Student: The target is a DUF1499 domain-containing protein from a Gemmatimonadota bacterium: MTLWSALTKGAVTTAPSSDDPDLCGRTYTIPFGDVWDAVVRLTAGGLRGWKMIRWDDDTGLVEAEVHGRMLNLTSDISVSVTLDVNAQTRVDLAARKRGRWGDLGANRRRVRRFVRELDRQLNASEDQILRTGRMGSAA

The starting nanobody, numbered sequentially, is: EVQLVESGGGVVQPGGSLRLSCVASRIIVGDEQMAWYRQTPGNQRDWLATILPGGATFYADSVKGRFTVSRDNAKNTVYLQMNSLRPEDTALYYCRDSVYDYWGQGTLVTVSS

Here is the predicted structure of the unmutated complex.
Amino acid sequence: MTLWSALTKGAVTTAPSSDDPDLCGRTYTIPFGDVWDAVVRLTAGGLRGWKMIRWDDDTGLVEAEVHGRMLNLTSDISVSVTLDVNAQTRVDLAARKRGRWGDLGANRRRVRRFVRELDRQLNASEDQILRTGRMGSAA
Amino acid sequence: EVQLVESGGGVVQPGGSLRLSCVASRIIVGDEQMAWYRQTPGNQRDWLATILPGGATFYADSVKGRFTVSRDNAKNTVYLQMNSLRPEDTALYYCRDSVYDYWGQGTLVTVSS
């Protein structure tokens, strides 16, 4: 393990092609505006430990500091809302722990919780949540 | 330790106004993401409004245009101005430091004719 890899141990990203089911993000048939409004509501008050730093309605980006309940498990987390090639609403997260230690899985759990709460906030039905890879394969 | 104390609740007729206050100790409200919630019996606390350190504000759809969150850093106090009150606004109102999860005791608002 290089010194460089030690600095990235606390980083997770989502992608539709992820092998980790908790890191697939979300693809919704729900309009961009509704998904973006829910993302903003979650980061502004729906989730413990989130402090919004920047947001941009035009690019669909929120940047936040996310603080752990115990210890110094503080991460920088970005949430992006975009349209995919099929004009469905894609939500992805990137999280990077501050400092030089690993995050003990905190960022993976934060991503999973975010996605679960986003589904709930949107009252998303099973048919409004598209499976990862299927949309890309169908296009 | 950290205390958040809400006040300003009371009984008011539909269409009326109230201003709630949340006085904080041992934190600086101007440096924190501060929020207002409300709760009716048997239900989860519902988020209403948030004010960020930079002054930006966000509101739940149910209160947008009727409620205004603000703060006075000199008094270390966050306010919720509630206008055009409706019977469904009857609830226990809480302020919260969203990051460190400190809550107040709540102040009761009853909107009744």
């Amino acid at each position: 393990m290089t010194l460089w890899s030690a600095l990235t141990k606390g980083a997770v990203t989502t992608a539709p092609s992820s092998d980790d089911p908790d890191l697939c993000g979300r693809t919704y048939t729900i309009p961009f505006g509704d998904v973006w409004d829910a993302v903003v509501r979650l980061t502004a008050g729906g989730l413990r430990g989130w402090k919004m730093i920047r947001w941009d309605d035009d690019t669909g980006l929120v940047e936040a500091e996310v603080h752990g309940r115990m210890l110094n498990l503080t991460s920088d987390i970005s949430v992006s809302v975009t349209l995919d090639v099929n004009a469905q609403t894609r939500v992805d997260l990137a999280a990077r722990k501050r400092g030089r230690w690993g995050d003990l899985g905190a960022n993976r759990r934060r991503v999973r919780r975010f996605v679960r709460e986003l589904d709930r906030q949107l009252n998303a039905s099973e048919d409004q949540i598209l499976r990862t890879g299927r949309m890309g394969s169908a296009a | 330790e950290v205390q958040l104390v809400e006040s300003g609740g009371g009984v008011v007729q539909p269409g009326g106004s109230l201003r709630l206050s949340c006085v904080a100790s041992r934190i600086i409200v101007g440096d924190e993401q501060m929020a207002w919630y409300r709760q009716t019996p048997g239900n989860q606390r519902d988020w209403l409004a948030t004010i960020l350190p930079g002054g930006a504000t966000f509101y739940a759809d149910s209160v947008k245009g009727r409620f205004t969150v603000s703060r006075d850093n000199a008094k270390n106090t966050v306010y919720l101005q509630m206008n055009s009150l409706r019977p469904e606004d009857t609830a226990l109102y809480y302020c919260r430091d969203s990051v460190y999860d400190y809550w107040g005791q709540g102040t009761l608002v009853t909107v009744s004719s």

All structures and binding effects here are predicted, not measured.

True or false: L52→V with A56→G, in the nanobody's CDR2, weakens predicted binding.

Tutor: False, it strengthens it, and this mutant becomes the working design. L52 lay against target strand residues M52 and W55, while valine keeps only W55. Glycine largely gives up alanine's contact with that tryptophan. Less bulk may let the loop settle closer, though neither substitution can be credited alone.

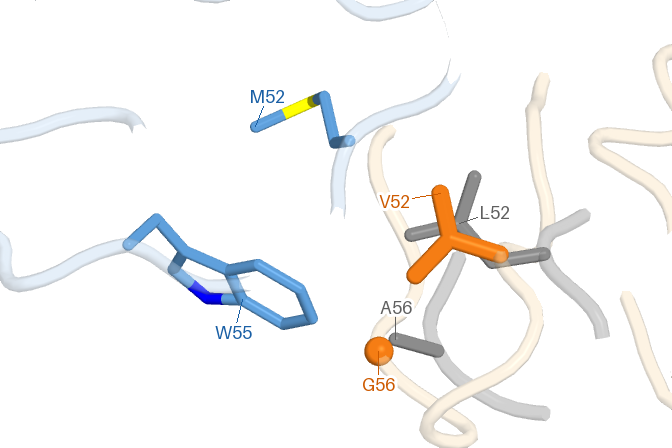
L52→V and A56→G near target M52 and W55, with old side chains gray, new ones orange and target residues blue. Throughout, dashed lines are the polar contacts of just the one model drawn; the text counts only contacts that most of the models share.

Student: In what direction, if any, would S98→Q with Y100→L, in CDR3, move binding?

Tutor: It is predicted to stay put, so we keep the working design. Q98 retains serine's backbone hydrogen bond to target G49 and adds bonds to the backbone of T43, A44 and L47. L100 loses tyrosine's faint contact with target H67. The extra bonds bring no net benefit.

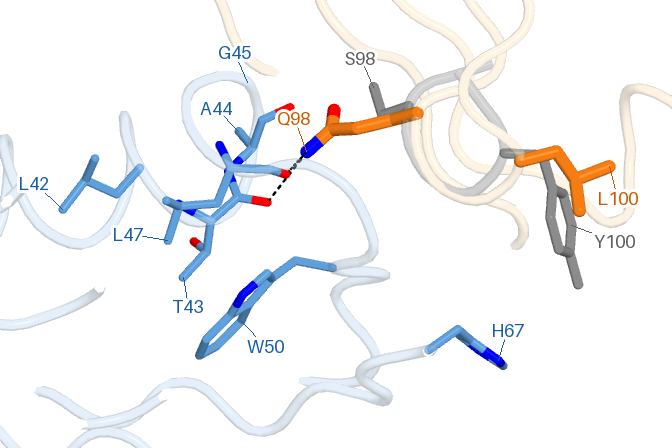
S98→Q and Y100→L with target T43, A44, G45, L47 and H67.

Student: Which way does affinity move with V52→I and S98→G?

Tutor: Sharply downward, in the prediction. Isoleucine reaches target M52 as well as W55, and glycine keeps the bond to target G49. Renewed crowding in CDR2 or a floppier CDR3 could be responsible.

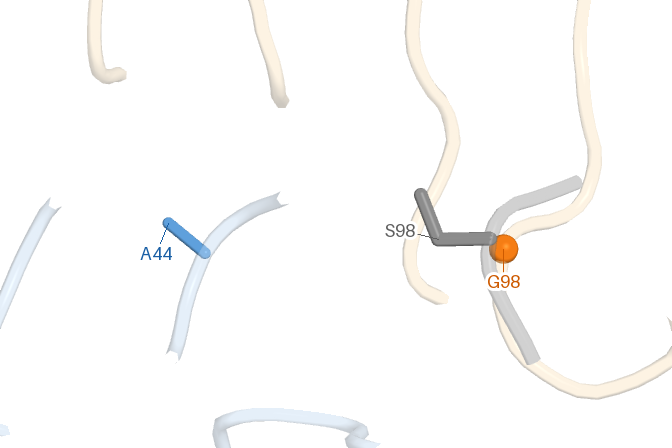
S98→G near target A44.

Student: Is T50→F with V99→H an improvement or a regression?

Tutor: A large predicted regression, with no reliable bound arrangement. The binder's T50 rested on target A44 and hydrogen-bonded to its backbone, while V99 lay against target G49, K51 and H67. Rings may not fit where these compact side chains sat.

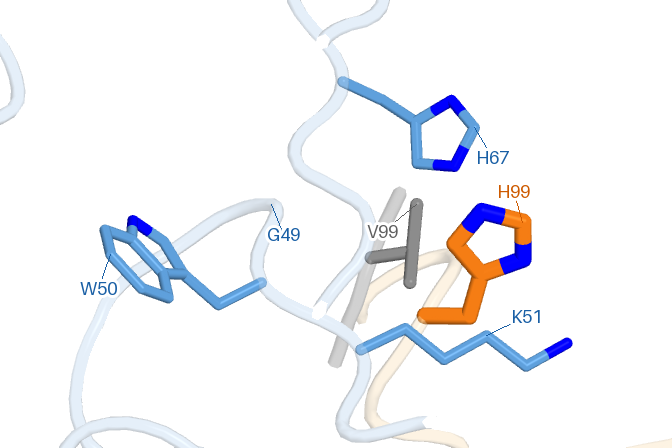
V99→H with target G49, W50, K51 and H67.

Student: Does G30→S, in CDR1, improve on the working design?

Tutor: No, it is predicted to be on par and is not kept. Neither glycine nor serine makes lasting contact with the target here.

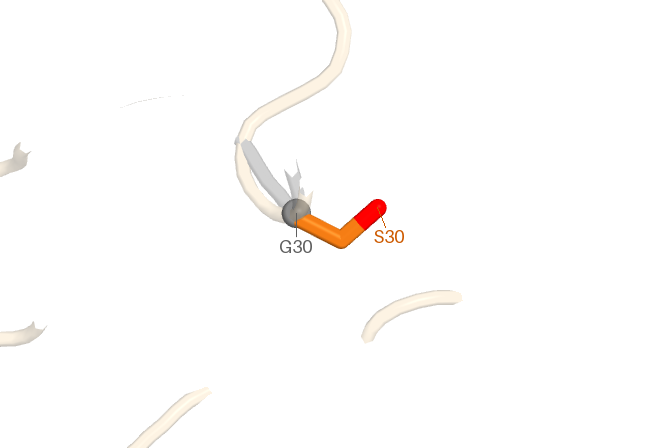
G30→S, with no target residue close enough to draw.

Student: True or false: G56→R makes a weaker binder.

Tutor: True, much weaker by prediction. Glycine only grazed target W55, whereas arginine leans on it. Arginine often pairs well with tryptophan, so this result suggests the position needs glycine's small size or backbone freedom.

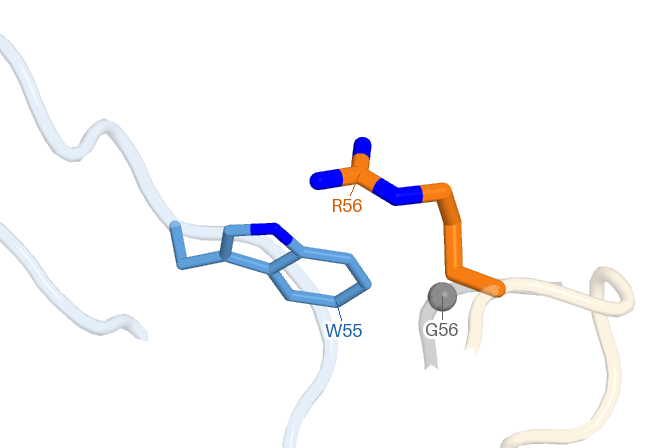
G56→R beside target W55.

Student: Where, if anywhere, would R96→N with V99→I move binding?

Tutor: Downward, as modelled. In CDR3, N96 loses arginine's light touch on target loop residues G45 and R48. I99 keeps valine's packing on target G49, K51 and H67 but lacks its backbone bond to R48. Either substitution could be costly.

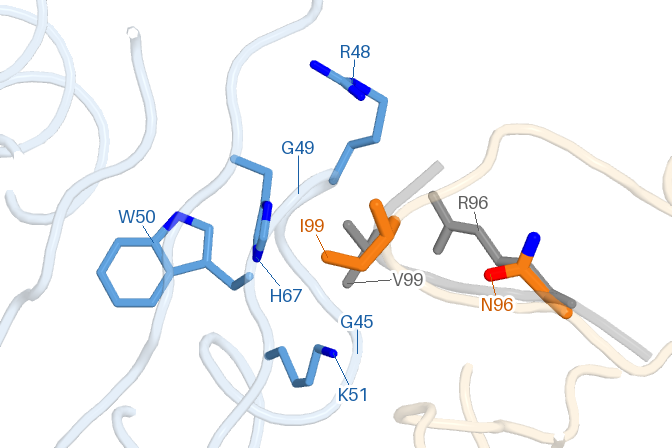
R96→N and V99→I with target G45, R48, G49, K51 and H67.

Student: Which direction does affinity take with R96→Q alone?

Tutor: Predicted affinity falls. Glutamine also loses touch with the target loop, and the binder's V99 again loses its bond to R48. Arginine matters more than its faint contacts imply, perhaps through its reach or by supporting CDR3.

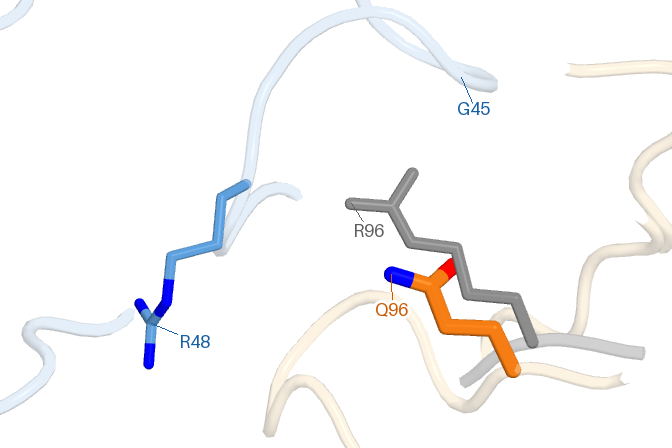
R96→Q near target G45 and R48.

Student: Is F58→V, in CDR2, an improvement or a regression?

Tutor: A predicted improvement, and our new working design. Phenylalanine spanned target V40, A44, M52 and W55. Valine keeps V40 and W55, while the binder's framework W47 now meets A44, so the smaller side chain may seat the helix better. The gain comes despite binder D61 approaching the like-charged target D37. V99's bond to target R48 also disappears, so that bond seems dispensable.

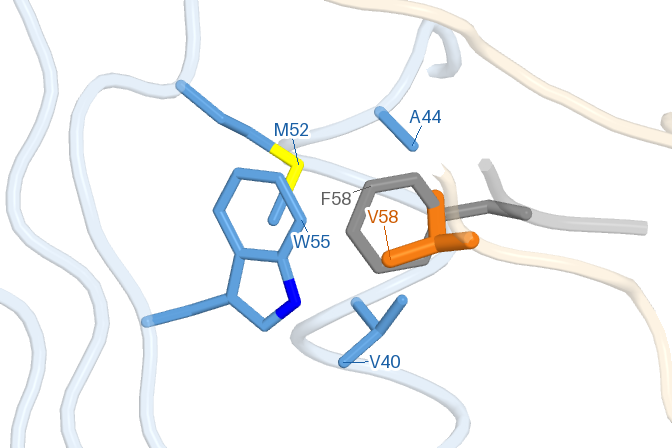
F58→V with target V40, A44, M52 and W55.

Student: Is Q33→D with P53→D an improvement?

Tutor: No, it is a big step backward in the prediction, and no convincing complex forms. Q33, in CDR1, hydrogen-bonded to the backbone of target T43, A44, W50 and M52, and P53, in CDR2, rested on target K51. Aspartate is shorter than glutamine and cannot donate side-chain hydrogen bonds, so it probably disrupts that network.

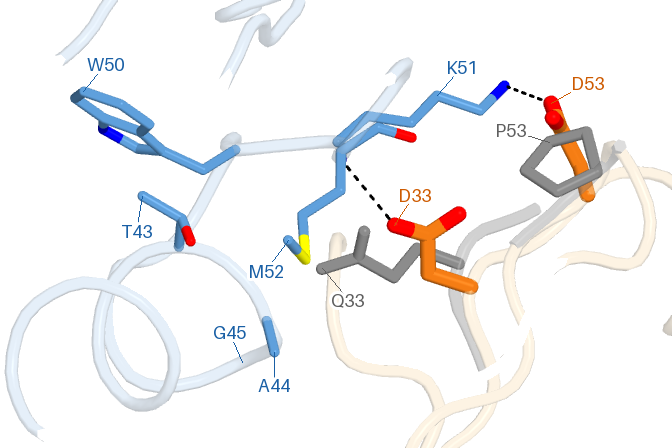
Q33→D and P53→D with target T43, A44, W50, K51 and M52.

Student: True or false: T50→W with S98→K weakens binding.

Tutor: True, predicted binding is far weaker, and the placement is uncertain. T50 bonded to target A44, and S98 sat loosely along the target stretch from A44 to W50. Tryptophan may overfill the first site, and lysine may force a charge into the second.

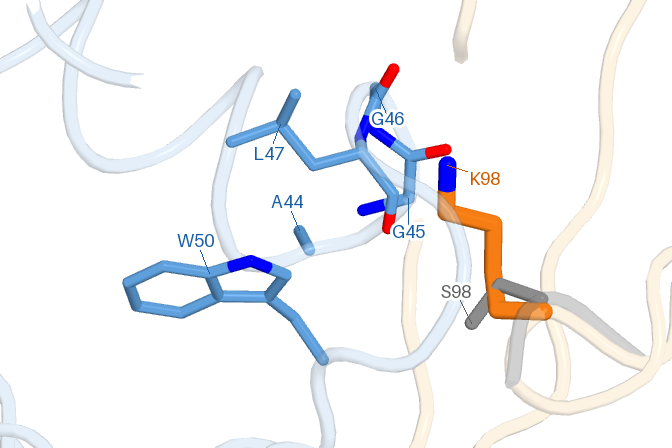
S98→K overlaid on the earlier design's pose, with target A44, G45, G46, L47 and W50.

Student: In what direction, if any, would T50→L with P53→D move binding?

Tutor: Steeply downward, by prediction. Leucine touches target A44 and M52 but lacks threonine's hydrogen bond. D53 replaces proline's packing with a salt bridge to target K51, yet binder D31 loses its bond to K51, and Q33 its bonds to T43 and A44. The new charge pair apparently cannot repay those losses.

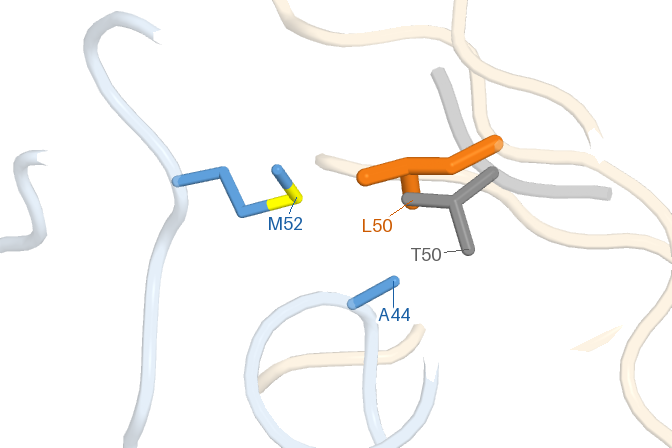
T50→L near target A44 and M52.

Student: Which way does affinity go with G56→T and S98→N?

Tutor: It is expected to drop a long way. Asparagine turns serine's loose contacts into hydrogen bonds with the backbone of target L47, G49 and W50. Threonine presses on target W55, as arginine did, which makes position 56 the likelier culprit.

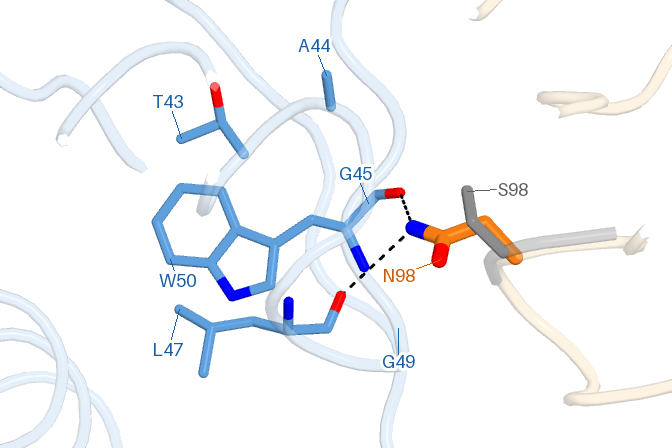
S98→N with target T43, A44, G45, L47, G49 and W50.

Student: Is Q33→F with V99→H an improvement or a regression?

Tutor: A severe predicted regression, without a dependable binding mode. Phenylalanine cannot supply glutamine's hydrogen bonds to the target backbone, and histidine may again fit poorly where valine met target K51 and H67. Their separate costs are unknown.

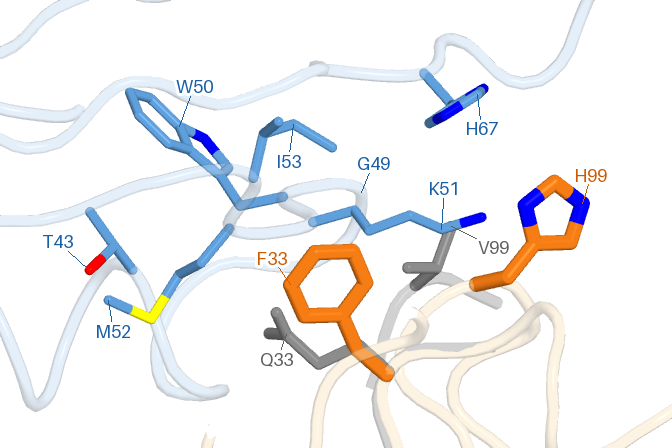
Q33→F and V99→H overlaid on the earlier design's pose, with target T43, G49, W50, K51, M52 and H67.

Student: Does S98→D with D101→N improve on the working design?

Tutor: No, predicted binding is much worse. D98 makes a backbone bond to target G49, and N101, in CDR3, lies against target R48 just as aspartate did. The contacts explain little, but a negative charge near backbone carbonyls, or its removal beside R48, could hurt.

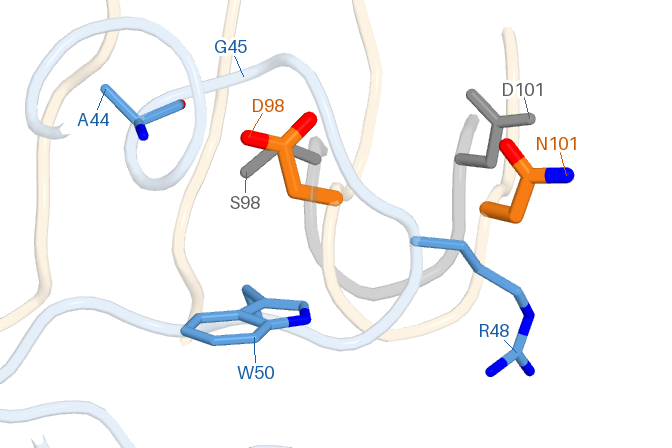
S98→D and D101→N with target A44, G45, R48 and W50.

Student: True or false: G56→M with V99→S makes a weaker binder.

Tutor: True, and the predicted loss is large. Methionine adds bulk against target W55. Serine keeps valine's backbone bond to target G49 but loses its packing on G49, K51 and H67. Both plausibly contribute.

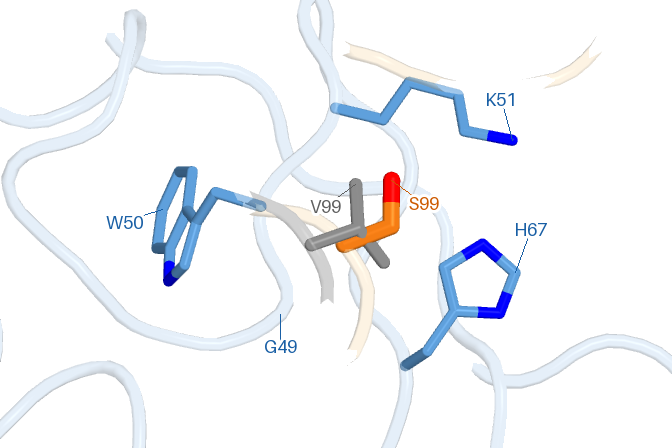
V99→S with target G49, W50, K51 and H67.

Student: Where, if anywhere, would T50→N with G56→S move binding?

Tutor: Far downward, as computed. Asparagine preserves threonine's contacts with target A44, and serine now touches target W55. Meanwhile binder Q33 and Y37 lose their bonds to target T43 and G45, respectively. Even modest changes here seem to shift the interface.

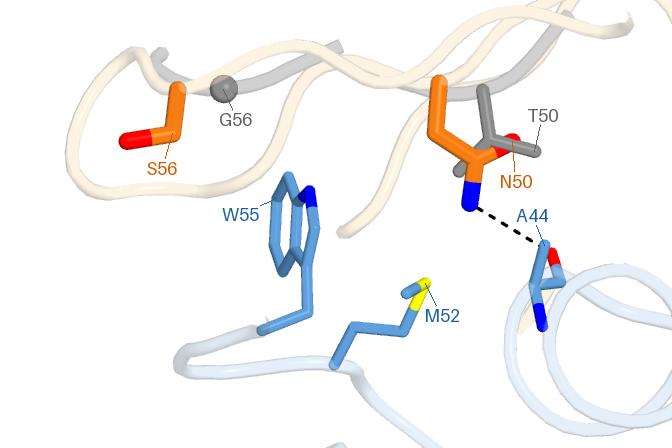
T50→N and G56→S with target A44, M52 and W55.

Student: Which direction does affinity move with G54→S and S98→T?

Tutor: Upward, in the prediction, so both are kept. In CDR2, S54 brushes target I53, where glycine had no lasting contact. T98 replaces serine's loose contacts with packing on target G45 and a backbone bond to G49. Its extra methyl may steady the fit, though the two substitutions' effects cannot be separated.

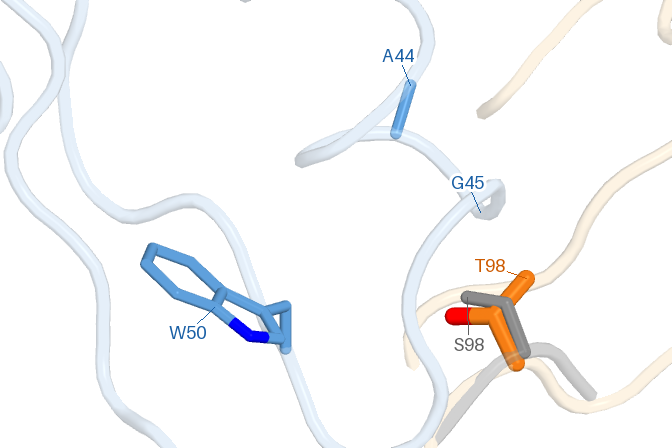
S98→T with target A44, G45 and W50.

Student: Which design is best overall?

Tutor: That last mutant, carrying L52→V, G54→S, A56→G, F58→V and S98→T. It has a confidently modelled interface and is predicted to bind far better than the start: EVQLVESGGGVVQPGGSLRLSCVASRIIVGDEQMAWYRQTPGNQRDWLATIVPSGGTVYADSVKGRFTVSRDNAKNTVYLQMNSLRPEDTALYYCRDTVYDYWGQGTLVTVSS

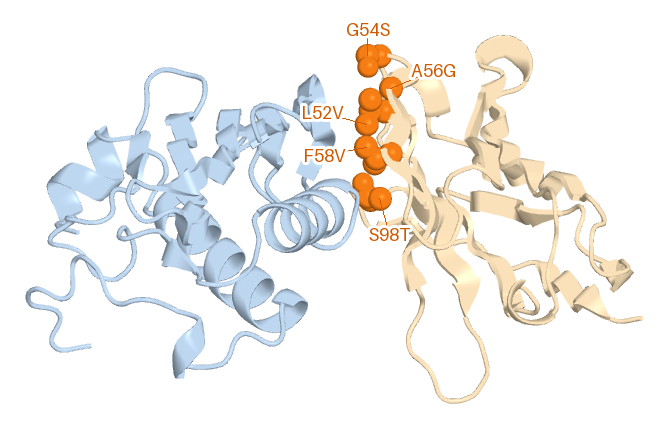
The final complex, target pale blue and binder pale orange, with side chains that differ from the start as orange spheres.

Student: So what does this target want from a binder?

Tutor: The predictions favor hydrogen bonds to its backbone from T43 to M52, supplied by the binder's D31, Q33, Y37, T50, R96, T98 and V99. They favor keeping glutamine at 33, arginine at 96 and a compact polar residue such as threonine at 50 and 98.

For packing, they favor modest hydrophobic side chains: valines at 52 and 58 against target M52 and W55, and P53 and V99 against target K51. Framework W47 covers the target helix, and D101 sits by target R48.

They disfavor replacing glycine at 56. Bulk at 50, charge at 98, aspartate at 53 and histidine or serine at 99 also look risky, although those appear only in paired substitutions. Throughout, a close fit seems to count for more than added contacts.